Nanobody variants against a YlbF family regulator

The starting design was a 119-residue nanobody set against a mostly helical face of a YlbF family regulator from a Clostridiales bacterium.

Target: MPEEKTTETAILQMAGSLGRLIREDERYAKLTAAQNAYREDEELNRLIAEYNAQQTALSAAYAEKDRDNDAIRSIDARINTLYMEITENENYKNYVEAKELFDALISEVNDEIMFNITGEYPHHCGGECSGCSGCG

Starting design: QVKLQESGGGLVQPGESLTLSCAVSVRLDSLNSVGWYRQAPGKQREMVASILLEILTRYLDSVKGRFTVSRDNTKNTVKLQMNSLKPEDTAIYYCNARLSRRGGSYDYWGQGTQVTVSS

The two are predicted to dock like this:
């Protein structure tokens, strides 16, 4: 029977149709654009590279037997400055926002699928999230 | 939904090292952050090390230079290298993941693994 073989095929075809709808959603386009802008921002990438290098330098400075406390304080201060510059960079902020919106869409899609399978929306418990009054 | 399983805890002497590992049931690049918290008896849970958006690492001041957090996207694991351990590092160490959902960000926790540094 074509319908018996097409049940699995129908599930995969609906999944493919869903994927194409998500690909056309403004939130995916915004995420893709933000990822490209993030990746192509040479100043931001320089800051992130220095941030990681300074974290490595801090670890090395703490590992020295004869510690240079002035160097450690200077490296730590630079790390804090870099963190502020990175997190205030417009392309970084746009990427964070776009990712949050897209991830929320994907989570909502998954919840809707689970509701139609089980009859209940999944509960999402976390820290002090306003959308969760408790676990369970 | 997100499952986290810690391993690698144990009893060590001051100055020794341990490596903690956390197996994560979802792709690490789908997380806002992933990392490690700890809780000593009678104290509040505190952040030890975190990886934000796979880009930035942050550390508790008292562990800077001694602890290193890392990730392996192929194995879907997050590790905490703990060097030069001190008695004050004694705690239950929890893996944490934060994920965006409608209504906000949500934290997921592992069961924890005990680290004891003898005094």

All structures and binding effects here were computed, not measured, and may be mistaken. Numbering runs sequentially along each chain, without an antibody scheme.

In the binder's CDR2, Leu52, Leu53, Ile55, Leu56 and Arg58 lay on a target surface rich in tyrosine and aliphatic side chains. CDR3 reached a more acidic stretch, where Arg102 formed a salt bridge with target Glu108. Framework Lys64 paired with target Asp76, and the backbone of Asp29 in CDR1 hydrogen-bonded to target Lys99. Each substitution was made in the working design, the best binder predicted so far.

Asn32→Ser shortened a CDR1 residue that grazed target Glu100 and Asp103. By the model's reckoning, this variant was a stronger binder than the starting design, and it became the working design. Ser32 had no lasting contact, but the Ser100 backbone gained a hydrogen bond to target Ser107. Binder Arg101 traded its hydrogen bond to Ser107 and its packing on target His124 for a salt bridge with target Asp111. The benefit may therefore have come indirectly, through CDR3.

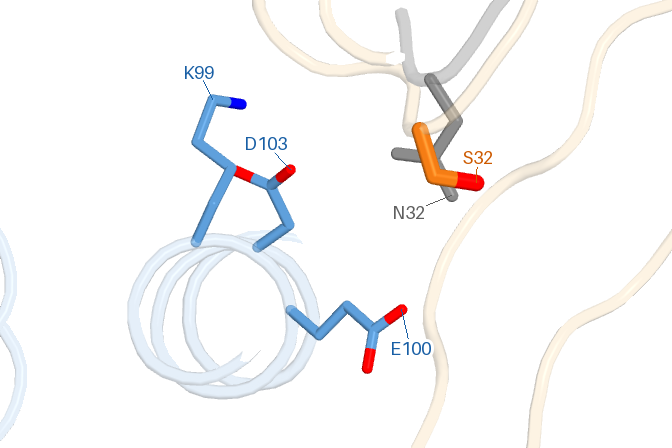
Asn32→Ser near target Lys99, Glu100 and Asp103, with the old side chain gray, the new one orange and target residues blue. These views use one predicted model apiece and draw its polar contacts as dashes; the text follows the consensus of the predictions, so the two can differ.

Leu31→Asp put a negative charge at a CDR1 position with no stable target contact. With it in place, predicted binding was far weaker than for the working design. The complex could not be modelled confidently. Leucine may have supported the loop's shape in a way aspartate could not.

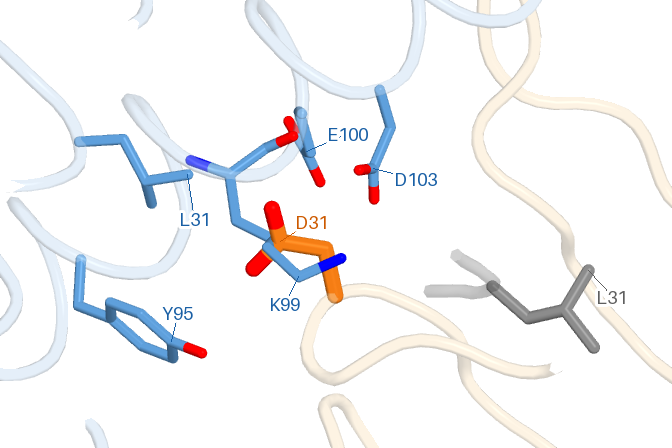
Binder Leu31→Asp laid onto the earlier pose, near target Tyr95, Lys99, Glu100 and Asp103.

Leu31→Met kept that same noncontacting position hydrophobic. With methionine, the binder was predicted to grip the target worse. Met31 also made no persistent contact, and binder Ser100 and Arg101 lost their hold on target Ser107, suggesting that side-chain shape here influenced how CDR3 sat.

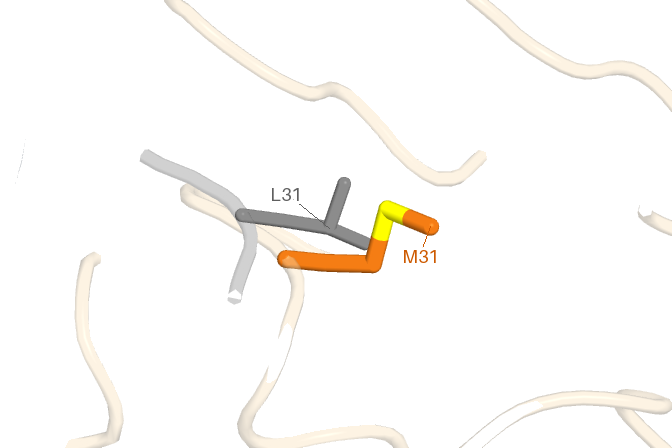
Leu31→Met, with no target residue close enough to draw.

Arg58→Phe placed an aromatic ring where arginine had rested against target Tyr83. The model rated this variant a much weaker binder than the working design. No reliable pose emerged, so the cause was uncertain, though a rigid ring may have lacked the reach or polarity needed here.

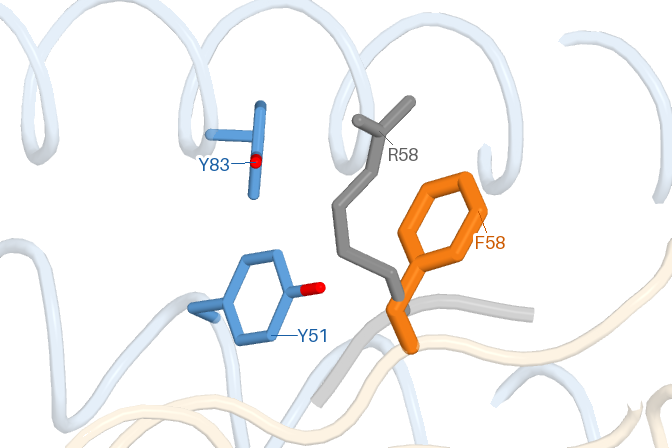
Arg58→Phe beside target Tyr51 and Tyr83.

Leu31→Arg gave the noncontacting CDR1 position a long, positive side chain. Computed binding was far weaker than for the working design. The pose was again uncertain. Both charges had now fared worse than methionine, consistent with a structural role for a hydrophobic residue.

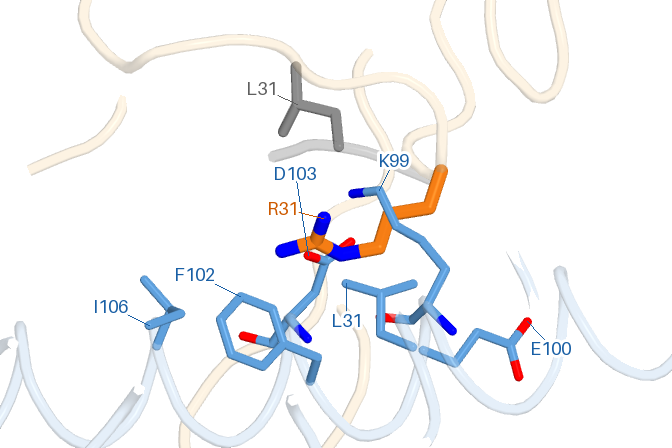
Binder Leu31→Arg laid onto the earlier pose, near target Lys99, Glu100, Phe102 and Asp103.

Arg102→Asp reversed the charge of the CDR3 residue that lay against target Glu108 and formed a salt bridge with it. With aspartate, the binder was expected to grip far worse. The model could not place it with confidence. Replacing attraction with repulsion along an acidic helix was the likely cause.

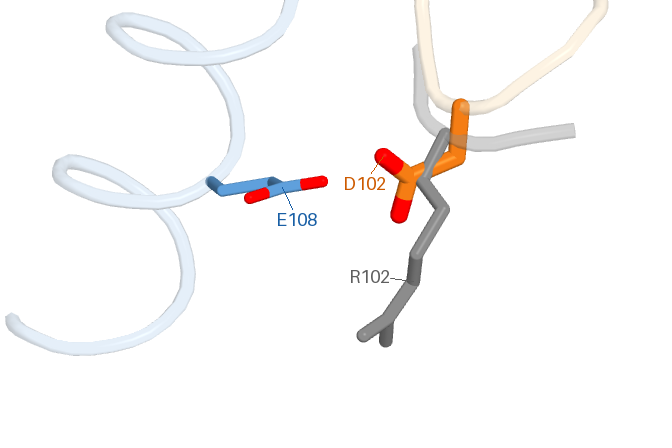
Arg102→Asp beside target Glu108.

Ser30→Tyr enlarged a CDR1 residue that lightly touched target Lys99 and Asp103. By the model's estimate, the variant was a weaker binder than the working design. Tyrosine only brushed the same two residues, and the contacts did not explain the decline.

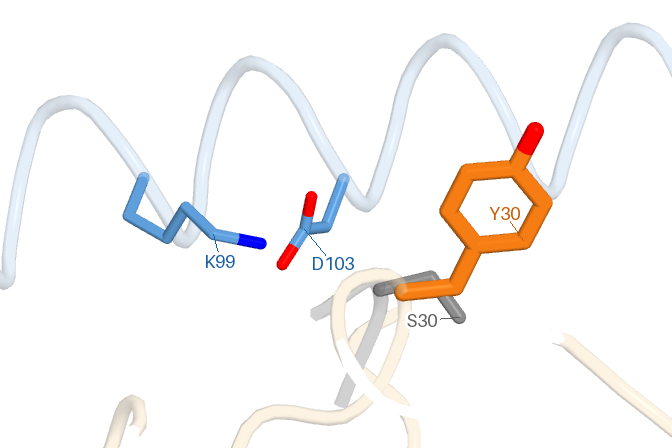
Ser30→Tyr near target Lys99 and Asp103.

Ile55→Val removed one carbon from a CDR2 side chain nestled among target Tyr38, Ile48, Tyr92 and Tyr95. With valine in place, predicted binding was weaker than for the working design. Val55 only skimmed target Tyr38 and Asn52. Although binder Leu53 gained contact with target Tyr92, valine probably left this hydrophobic pocket underfilled.

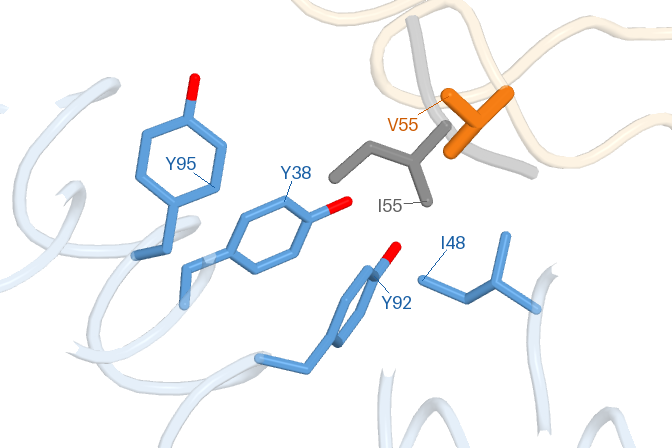
Ile55→Val among target Tyr38, Ile48, Tyr92 and Tyr95.

Ser100→Thr added a methyl group to a CDR3 residue that sat against target Glu100 and hydrogen-bonded through its backbone to target Ser107. With threonine, the modelled grip was far worse. Thr100 still met Glu100, but its backbone now bonded to that of target Ala104 instead. The branched side chain may have forced a less favorable local fit.

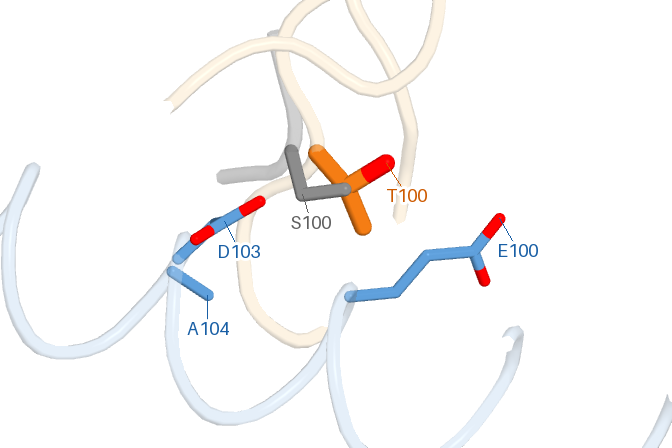
Ser100→Thr near target Glu100, Asp103 and Ala104.

Leu52→Phe enlarged a CDR2 residue that leaned on target Tyr83. The model judged this variant a stronger binder than the working design, and it was carried forward. Phe52 packed against target Tyr92 and Val96, while binder Leu53 lost contact with target Lys99. The ring seemed to reach hydrophobic surface that leucine had not.

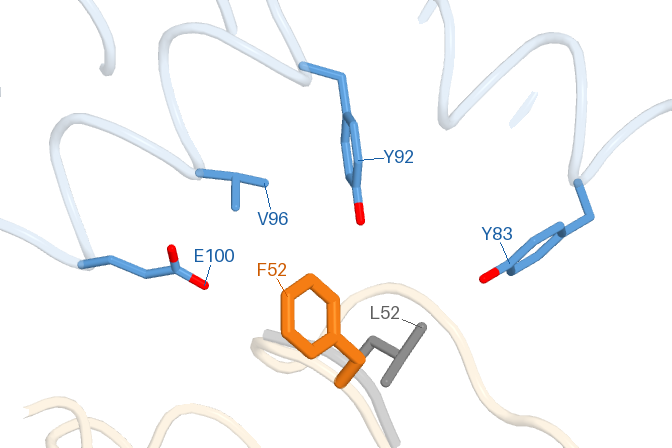
Leu52→Phe with target Tyr83, Tyr92, Val96 and Glu100.

Leu53→Phe changed the neighboring residue, which now rested on target Val96 alone. With it in place, predicted binding was stronger, and the working design became Asn32→Ser + Leu52→Phe + Leu53→Phe. Phe53 spanned target Val96, Lys99 and Glu100. Binder Tyr59 picked up contact with target Gln55, while Phe52 lost its contact with Val96. The broader ring probably helped by covering the valine and the nonpolar stems of the two charged residues.

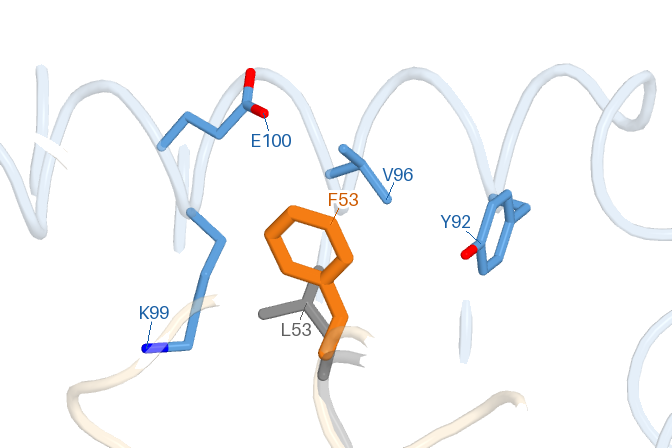
Leu53→Phe with target Tyr92, Val96, Lys99 and Glu100.

Gly104→Ser added a side chain at a CDR3 position without sustained target contact. With serine, the binder was predicted to grip worse. Ser104 found no steady partner either, so contacts offered no explanation. The loop may have relied on glycine's backbone freedom.

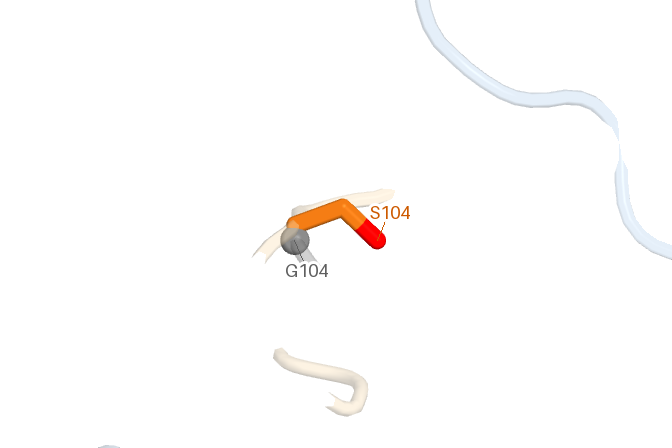
Gly104→Ser, with no target residue near enough to show.

Phe52→Glu replaced a ring that, with Phe53 beside it, no longer touched the target consistently. By the model's reckoning, the variant was about as good a binder as the working design, which kept Phe52. Glu52 hydrogen-bonded to target Tyr83, perhaps making up for whatever the ring still contributed.

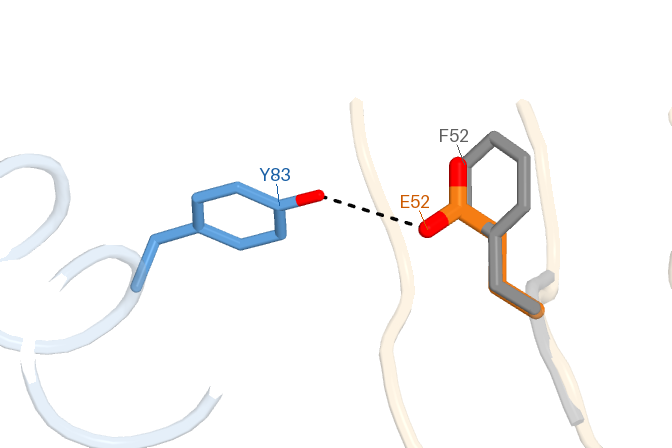
Phe52→Glu beside target Tyr83.

Leu99→Lys added a charge at a CDR3 position in marginal contact with target Ser107. With lysine in place, computed binding was about the same as for the working design, and Leu99 stayed. Lysine also just grazed Ser107, apparently gaining nothing from the acidic residues of that helix.

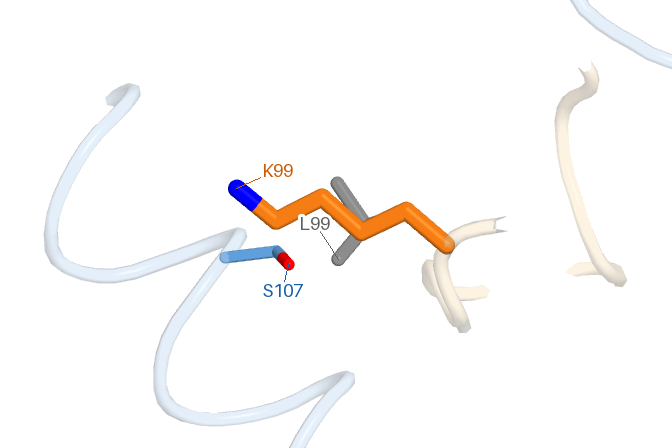
Leu99→Lys near target Ser107.

Arg58→Tyr exchanged the arginine lying on target Tyr83 for a ring with a polar tip. With tyrosine, the predicted grip was worse. Tyr58 made only glancing contact with target Tyr51 and Tyr83, binder Leu56 lost its packing against target Tyr92, and binder Asp61 came close to target Asp76. Looser packing and charge repulsion may both have contributed.

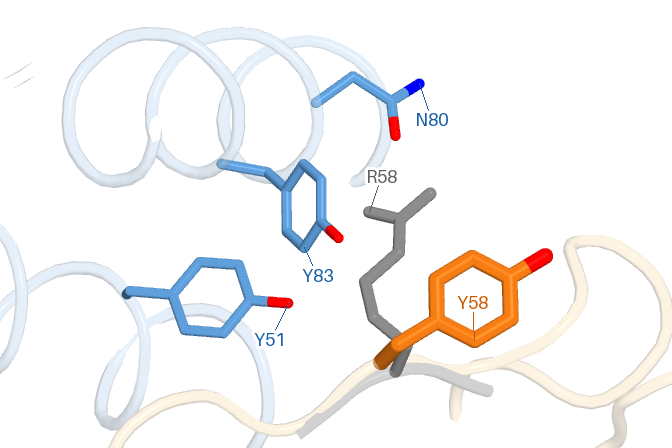
Arg58→Tyr with target Tyr51, Asn80 and Tyr83.

Asp107→Phe replaced a CDR3 acid that scarcely reached target Glu128. The model put this variant about level with the working design, and it was not adopted. Phe107 brushed target Cys132, and binder Trp109 settled against target Gly131. These contacts with the glycine-rich, probably flexible tail seemed to add little.

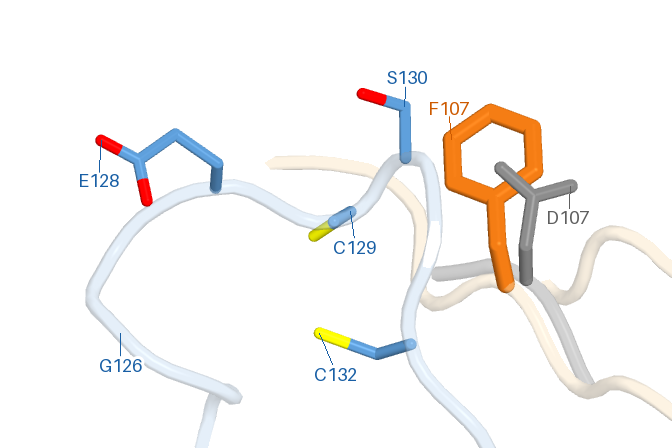
Asp107→Phe near target Gly126, Glu128, Cys129, Ser130 and Cys132.

Ile55→Asn put a polar amide where isoleucine packed among target Tyr38, Ile48, Tyr92 and Tyr95. With it in place, predicted binding was far weaker than for the working design. Asn55 hardly touched target Tyr38, Ile48 and Asn52. New hydrogen bonds from binder Glu54 to target Tyr95 and binder Thr57 to target Gln55 did not compensate. Together with the milder loss for valine, this suggested that the pocket needed both bulk and hydrophobicity.

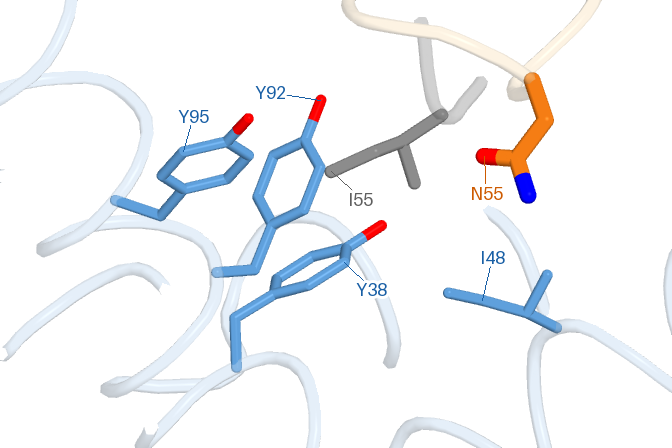
Ile55→Asn among target Tyr38, Ile48, Tyr92 and Tyr95.

Arg58→Asn swapped the arginine against target Tyr83 for a short, neutral residue. With asparagine, the binder was predicted to grip far worse. Asn58 held no steady contact, the pose shifted, and binder Ser100 and Arg101 lost their contacts with target Ser107. As both aromatic replacements had also lost ground, arginine's length and charge probably helped seat the binder.

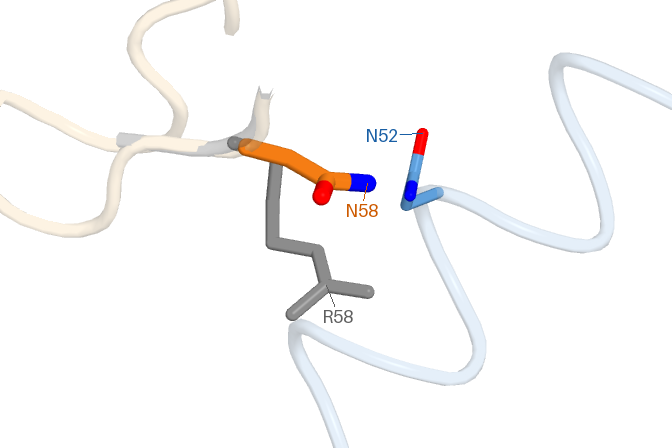
Arg58→Asn near target Asn52, with the old binder laid onto the new pose.

The best design overall was Asn32→Ser + Leu52→Phe + Leu53→Phe. It was predicted to bind far better than the starting design, with a confidently modelled interface.

Final design: QVKLQESGGGLVQPGESLTLSCAVSVRLDSLSSVGWYRQAPGKQREMVASIFFEILTRYLDSVKGRFTVSRDNTKNTVKLQMNSLKPEDTAIYYCNARLSRRGGSYDYWGQGTQVTVSS

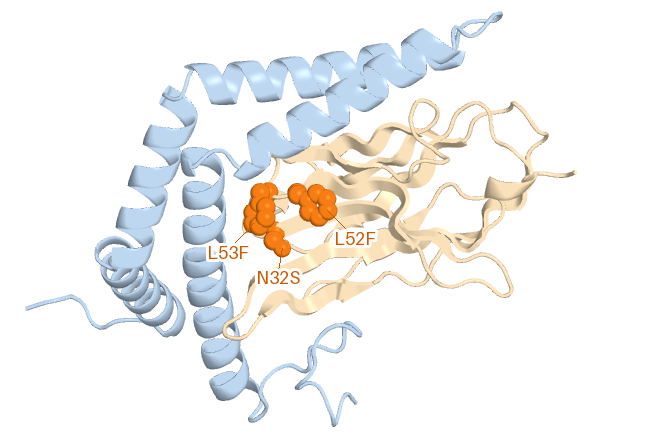
The whole final complex, with the target pale blue, the binder pale orange and side chains that differ from the start as orange spheres.

For this target, the predictions favored hydrophobic packing from CDR2 combined with positive charge from CDR3. In CDR2, that meant Ile55 filling the tyrosine-lined pocket, a broad ring at 53 over target Val96, Lys99 and Glu100, and arginine at 58 against target Tyr83. In CDR3, it meant a small serine at 100 and Arg102 paired with target Glu108. Binder Leu56 added hydrophobic packing, Asp29 and Thr57 made backbone hydrogen bonds, and Lys64 and Arg101 formed salt bridges, though none of these was varied.

Behind the interface, the model preferred binder Ser30, Leu31, Ser32 and Gly104 despite their having little or no target contact. Positions 99 and 107 tolerated the substitutions tried, as did 52 once Phe53 was present. The predictions argued against a charge at 31, a smaller or polar residue at 55, an aromatic or short residue at 58, branching at 100 and an acid at 102.